Interviewer: The target is a DUF4996 domain-containing protein from Hyphomicrobiales: MLPEVMALARSMGVDRQVDYWGDLKTEADLSWIRKEVEPHGVLFMAKARLDHPDADRQLDLLFKLCPALCEIYFDRLDQVAALKDRCSDAGIALWYNTRDPVSCAGFTDTAALKDPEAIWGRLIDAVISAIQTDHAELLKAFVAHRAKNTESP

The starting design is a 67-residue minibinder: MRREIVKLSPEELQELFEQLVKILKLKSVEELKRRRSTSDPSSLQLGPGINILGFTEEPDTYYVILR

The predicted pose of the binder on its target:
């Protein structure tokens, strides 16, 4: 079914809106993704769970797959600094989900609405490439305003 | 770079949905429209792990690209 879905989506110009969500926890998962997912050109929505005891093994699999995009989970934001350079070298863009049901370590939309600099600003400074939010218009306005105010370091 | 959601005309959307019903072997377009992602109500679940964004009544969830 994935091949037929992707062929239809390409023919109608919506293939970049199709996402594949799957596990990458074992070598078998990696082999499956390479054989059955990647050939169809769908975006694989990878995750990196730095807050998980199995993080090192899952990161090894991540860097073997080398996806374009990876959602990051962490206990502390400084864990991202250790990963960021490695991801940048591999061409892996990091995204963070601030939606309240998903977010971790207190980096929530609710907290961001009270103090955008403390949440969204700190994520931007950690060089996160994308933020997934339920408040996209407010985030866009914050980013635009912040860019004006940071032109003069 | 922003991830933009492509909008389809009503005729294009109907064609998309009818072809998806055939591929997924569903009974109707109405059955397809009920297949919402539980984690992202703006997405339709096309199969295990396969979602498409932008074709529900819910506001689109955006990934705001910061660079």
């Amino acid at each position: 079914m994935l091949p037929e879905v992707m062929a239809l989506a390409r023919s109608m110009g919506v293939d970049r809106q199709v996402d594949y969500w799957g596990d990458l926890k074992t070598e078998a998962d990696l082999s499956w993704i390479r054989k059955e997912v990647e050939p169809h050109g769908v975006l694989f929505m990878a995750k990196a769970r730095l807050d998980h005891p199995d993080a090192d093994r899952q990161l090894d699999l991540l860097f073997k797959l080398c996806p374009a995009l990876c959602e990051i989970y962490f206990d502390r934001l400084d864990q991202v600094a250790a990963l960021k350079d490695r991801c940048s070298d591999a061409g892996i863009a990091l995204w963070y989900n601030t939606r309240d049901p998903v977010s971790c370590a207190g980096f929530t939309d609710t907290a961001a609405l009270k103090d955008p600099e403390a949440i969204w600003g700190r994520l931007i400074d950690a060089v996160i490439s994308a933020i997934q939010t339920d408040h996209a218009e407010l985030l866009k306005a914050f980013v635009a305003h912040r860019a004006k105010n940071t032109e003069s370091p | 770079m922003r991830r933009e959601i492509v909008k389809l005309s009503p005729e294009e959307l109907q064609e998309l949905f009818e072809q998806l019903v055939k591929i997924l072997k569903l009974k109707s377009v109405e059955e397809l429209k009920r297949r919402r992602s539980t984690s992202d109500p703006s997405s339709l679940q096309l199969g295990p792990g396969i979602n498409i964004l932008g074709f529900t009544e819910e506001p689109d969830t955006y990934y705001v690209i910061l660079r």

How does it sit?

Designer: Binder residues 49 to 53 pair backbones with the target strand around Asp19, and residues 62 to 66 with the one around Ile131. The binder's first helix covers target Leu8 and Met12. Every structure and outcome here is a computed prediction, unconfirmed by experiment.

Interviewer: Binder Tyr63 rests on target Met45, Trp95 and Gln132. Does tyrosine 63 to isoleucine tend to improve or spoil binding?

Designer: It tends to spoil it, by prediction. Isoleucine keeps target Trp95 and Gln132 but loses Met45, probably because it lacks the ring's reach.

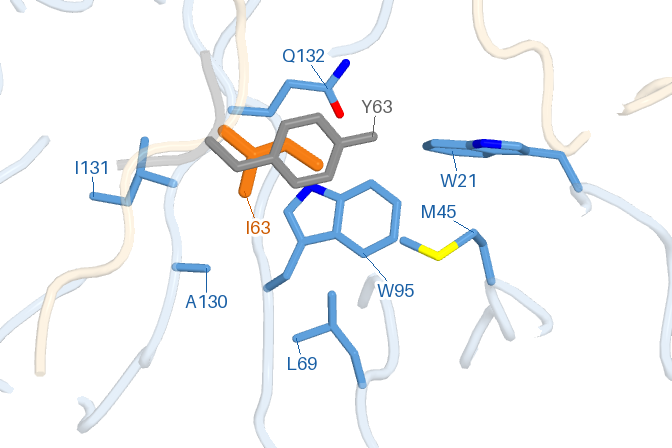
Tyrosine 63 to isoleucine, with the old side chain gray, the new one orange, and target residues including Met45, Trp95 and Gln132 blue. In every panel, a dashed line is a polar contact in that particular model; the text goes by what most predictions agree on, which may be fewer bonds.

Interviewer: Binder Arg3 forms a salt bridge with target Asp19. Could arginine 3 to asparagine boost binding?

Designer: No, predicted binding falls. Short, neutral asparagine finds no lasting partner, so the lost charge pair is the likely cost.

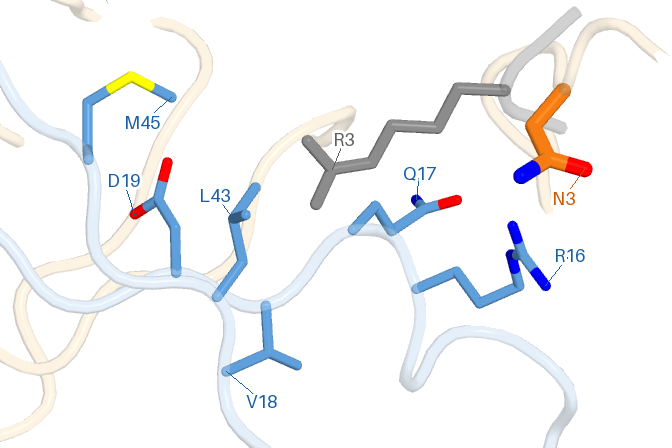
Arginine 3 to asparagine, near target Arg16 and Asp19.

Interviewer: Binder Ser43, in a strand, has no consistent target contact. True or false: serine 43 to alanine strengthens binding.

Designer: True, predicted binding improves, and this becomes the baseline. Ala43 settles against target Trp21, as does binder Asp40. A methyl group plausibly suits that aromatic surface better than a hydroxyl that prefers water.

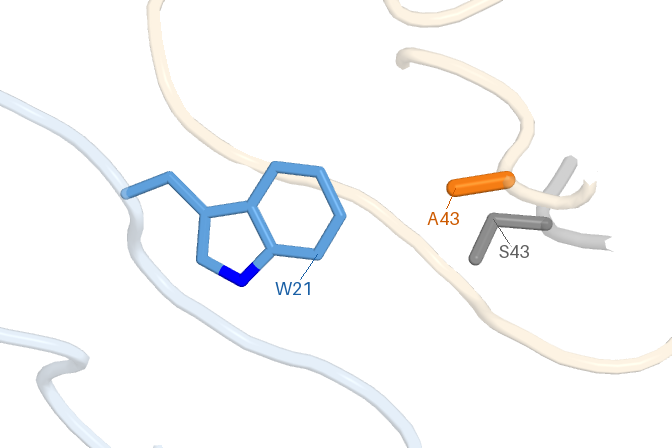
Serine 43 to alanine, beside target Trp21.

Interviewer: Binder Ser39, in a loop, only grazes target Trp21 and Arg99. Any benefit from serine 39 to lysine?

Designer: No predicted benefit, no harm. Lysine lies on target Trp21 and gains a backbone hydrogen bond with Gln132, but approaches the like-charged Lys47. Those effects may cancel.

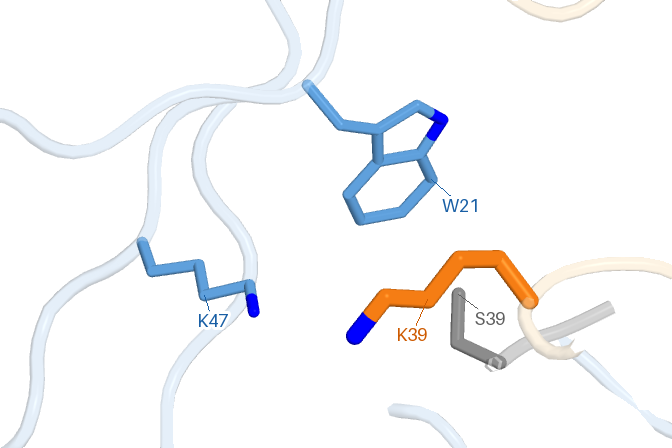
Serine 39 to lysine, with target Trp21 and Lys47.

Interviewer: Binder Gly49 shares a backbone hydrogen bond with target Trp21. What is the expected outcome of glycine 49 to tyrosine?

Designer: Probably unchanged binding. The bond survives and the ring meets target Tyr20, Trp21 and Gly22, while binder Asp40 leaves Trp21. There is evidently room for bulk, but no reward.

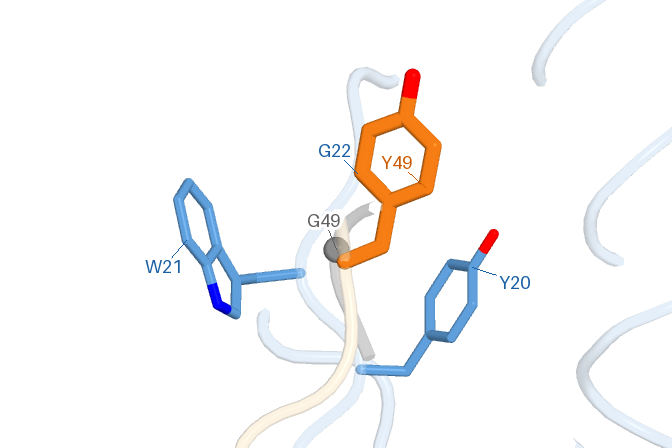
Glycine 49 to tyrosine, with target Tyr20, Trp21 and Gly22.

Interviewer: Binder Glu12, in the first helix, brushes target Met12. After glutamate 12 to methionine, how well does it bind?

Designer: About as well as before, in the model. The methionines touch, but perhaps too peripherally to matter.

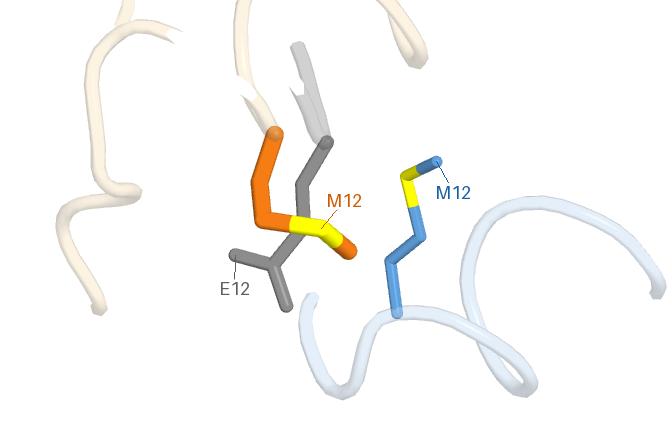
Glutamate 12 to methionine, beside target Met12.

Interviewer: Binder Asp40 leans on target Trp21. Does aspartate 40 to asparagine help or hurt?

Designer: It is predicted to do neither. Asparagine leaves target Trp21 and just skims Gln132, suggesting that neither the charge nor that contact is essential.

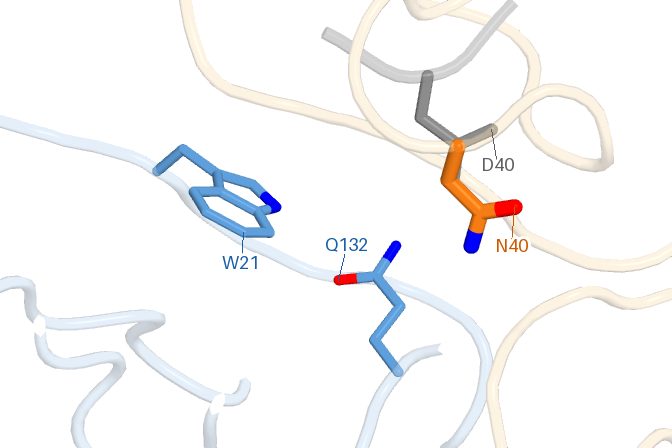
Aspartate 40 to asparagine, with target Trp21 and Gln132.

Interviewer: Take those same lightly engaged binder positions together. Could glutamate 12 to leucine, serine 39 to tryptophan and aspartate 40 to tyrosine boost binding?

Designer: No, predicted binding stays level. Leu12 meets target Met12, and Trp39 reaches target Val102 with a backbone hydrogen bond to Arg99. Tyr40 hardly engages. The baseline still carries only the Ala43 edit.

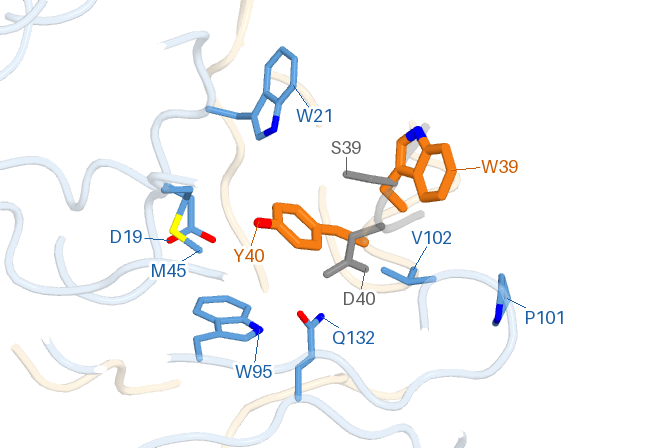
Aspartate 40 to tyrosine and serine 39 to tryptophan, with target Asp19, Trp21, Val102 and Gln132.

Interviewer: Binder Ile52, in a pairing strand, sits against target Gln17 and Val18. True or false: isoleucine 52 to histidine strengthens binding.

Designer: False; modelled binding weakens. Histidine gives up both contacts and touches target Trp21 instead. A polar ring probably fits beside that valine less well than a branched, greasy side chain.

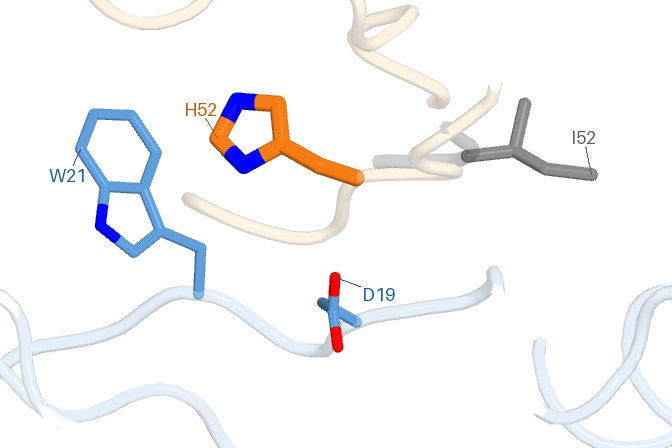
Isoleucine 52 to histidine, with the old binder laid onto the new pose near target Asp19 and Trp21.

Interviewer: Binder Leu53 hydrogen bonds through its backbone to target Gln17 and touches Trp21. Any benefit from leucine 53 to asparagine?

Designer: None is predicted, and no penalty. Asparagine keeps the backbone bonds and adds hydrogen bonds to target Gln17 and Asp19. These may merely compensate for lost packing and displaced water.

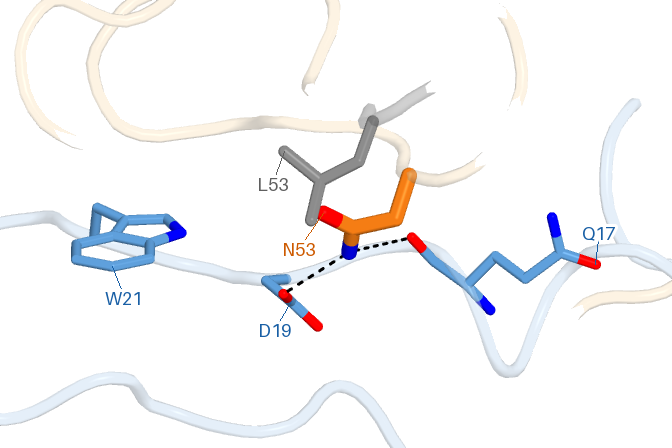
Leucine 53 to asparagine, with target Gln17, Asp19 and Trp21.

Interviewer: Binder Arg3 pairs with target Asp19, Leu20 covers target Val5 and Leu8, and Phe55 meets target Val14 and Gln17. What should we expect from arginine 3 to proline, leucine 20 to valine and phenylalanine 55 to valine?

Designer: Probably diminished binding, by the prediction. Proline reaches target Leu69 and Trp95 but loses the salt bridge, and both valines fall short of their neighbors. Any of these losses could be responsible.

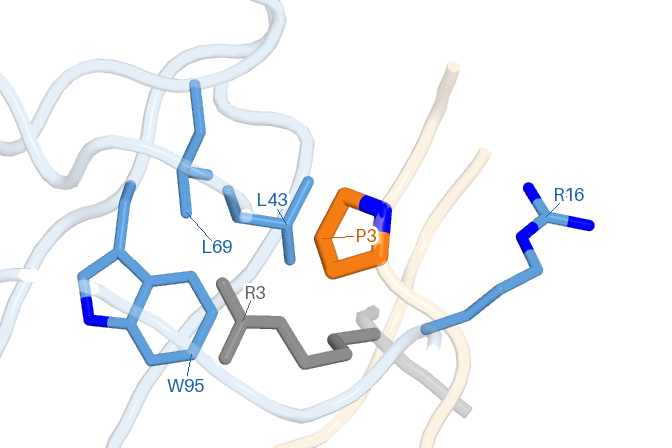
Arginine 3 to proline, with the old binder laid onto the new pose near target Arg16, Leu43, Leu69 and Trp95.

Interviewer: Binder Asn51 pairs backbones with target Asp19 and touches Trp21, Pro59 has no regular contact, and Thr61 meets target Gln132. After asparagine 51 to histidine, proline 59 to alanine and threonine 61 to serine, how well does it bind?

Designer: Better than before, as modelled, so all three join the baseline. His51 keeps the same partners, Ala59 stays clear, and Ser61 grazes target Thr133 and Ala136. Binder Arg3 also gains target Leu43 and Trp95. Histidine's ring may suit target Trp21, but no single edit can take the credit.

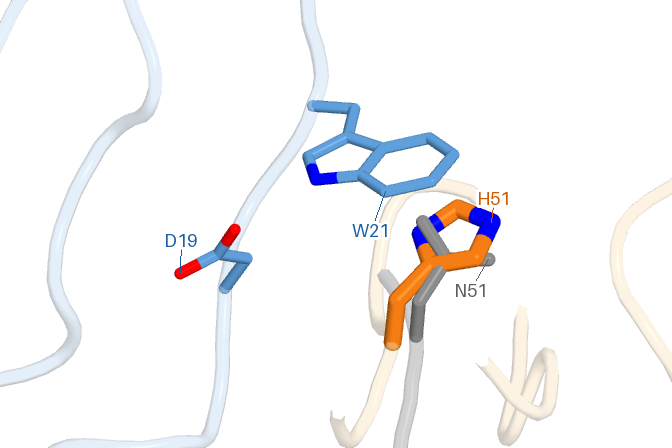
Asparagine 51 to histidine, with target Asp19 and Trp21.

Interviewer: Binder Ile5, in the opening loop, lies against target Gln17. Does isoleucine 5 to phenylalanine improve or spoil binding?

Designer: It improves predicted binding and is carried forward. The partner is still target Gln17, so the contacts don't readily explain the gain. A flat ring may cover the glutamine better.

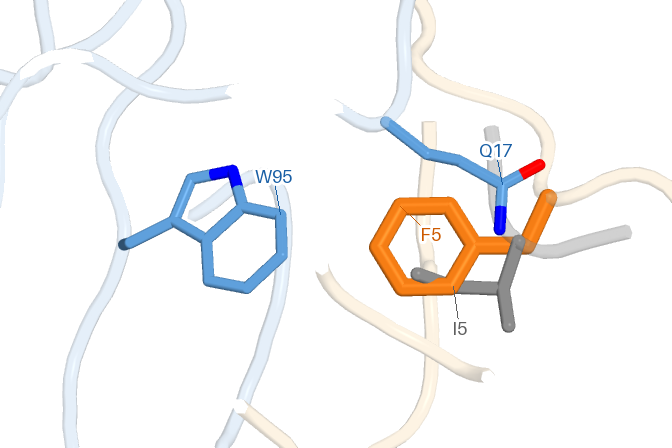
Isoleucine 5 to phenylalanine, with target Gln17 and Trp95.

Interviewer: Binder Phe5 now covers target Gln17, and Glu15 touches target Met12. Binder Leu66 nestles among target Ile124, Ser129 and Ile131, pairing backbones with Ser129. Could phenylalanine 5 to valine, glutamate 15 to phenylalanine and leucine 66 to alanine boost binding?

Designer: No, binding is expected to drop. Phe15 keeps target Met12, but Val5 scarcely reaches Gln17, and Ala66 loses both the isoleucines and the backbone bond. The smaller side chains are plausible causes, though neither is isolated.

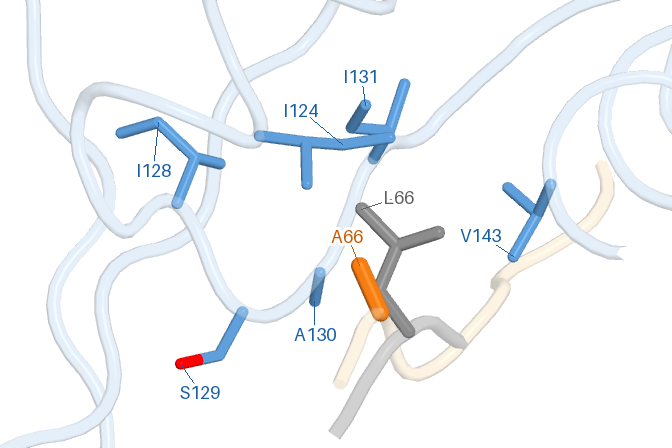
Leucine 66 to alanine, with target Ile124, Ser129 and Ile131.

Interviewer: Binder Phe5 and Phe55 both meet target Gln17, Phe55 also meets Val14, and binder His51 adjoins target Asp19 and Trp21. True or false: phenylalanine 5 to tyrosine, histidine 51 to tyrosine and phenylalanine 55 to leucine strengthen binding.

Designer: False; computed binding gets weaker. Both tyrosines keep their partners, whereas Leu55 loses target Val14 and only brushes Gln17. Binder Met1 also leaves target Arg16 and Leu43. Position 55 is a suspect, but the edits can't be separated.

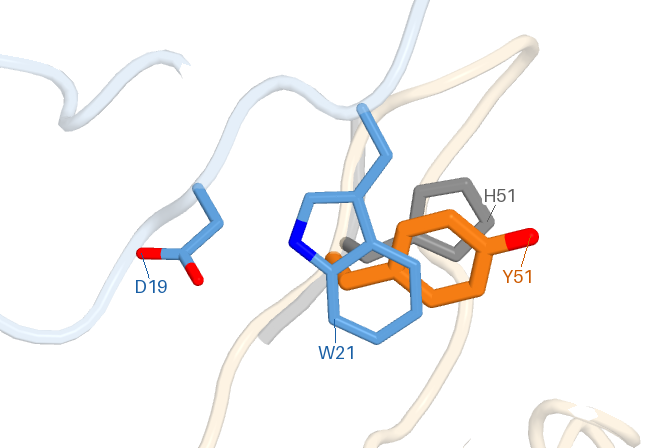
Histidine 51 to tyrosine, with target Asp19 and Trp21.

Interviewer: Binder Leu53 retains its backbone bonds to target Gln17 and now rests on Asp19. Any benefit from leucine 53 to lysine?

Designer: None. It's a predicted liability. Lysine forms a salt bridge with target Asp19, but binder Arg3 loses its own, and binder Met1 lets go of target Arg16 and Leu43. Since neutral asparagine is tolerated here, the positive charge may be competing with Arg3.

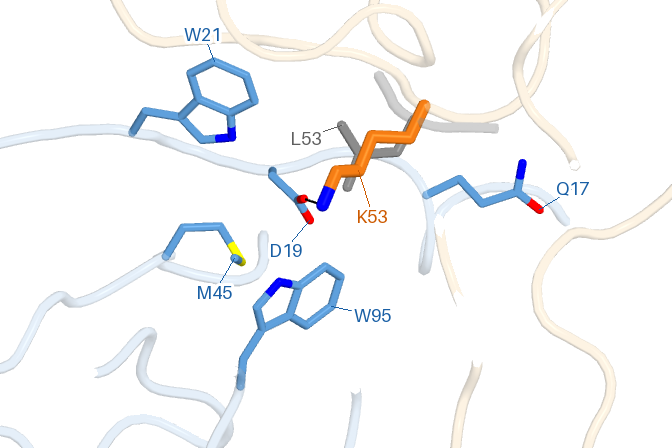
Leucine 53 to lysine, with target Gln17, Asp19 and Trp21.

Interviewer: Which design comes out best?

Designer: The baseline carrying Phe5, Ala43, His51, Ala59 and Ser61: MRREFVKLSPEELQELFEQLVKILKLKSVEELKRRRSTSDPSALQLGPGIHILGFTEEADSYYVILR

It is predicted to bind far better than the start, with a confidently modelled interface.

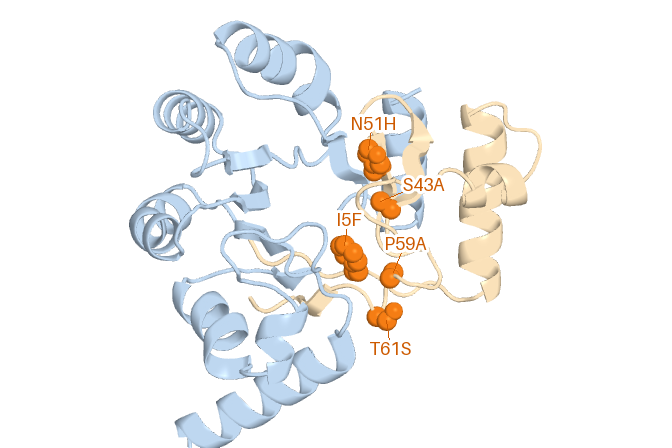
The final complex, with the target pale blue, the binder pale orange, and side chains that differ from the start as orange spheres.

Interviewer: So what does this target want from a binder?

Designer: The predictions favor keeping both backbone pairings, through binder residues 49 to 53 and 62 to 66, supported by a greasy helix face over target Leu8 and Met12. They favor arginine at binder position 3 for target Asp19, phenylalanine at 5 against target Gln17, alanine at 43 beside target Trp21, isoleucine at 52 on target Val18, and tyrosine's large ring at 63.

Support for binder His51, Ala59 and Ser61, and for keeping Leu20, Phe55 and Leu66 bulky, comes only from combined edits. Extra bulk at binder positions 12, 39, 40 and 49 brings no predicted gain. The models argue against removing the arginine at 3, shrinking the ring at 63, putting a polar ring at 52, or placing a rival positive charge at 53.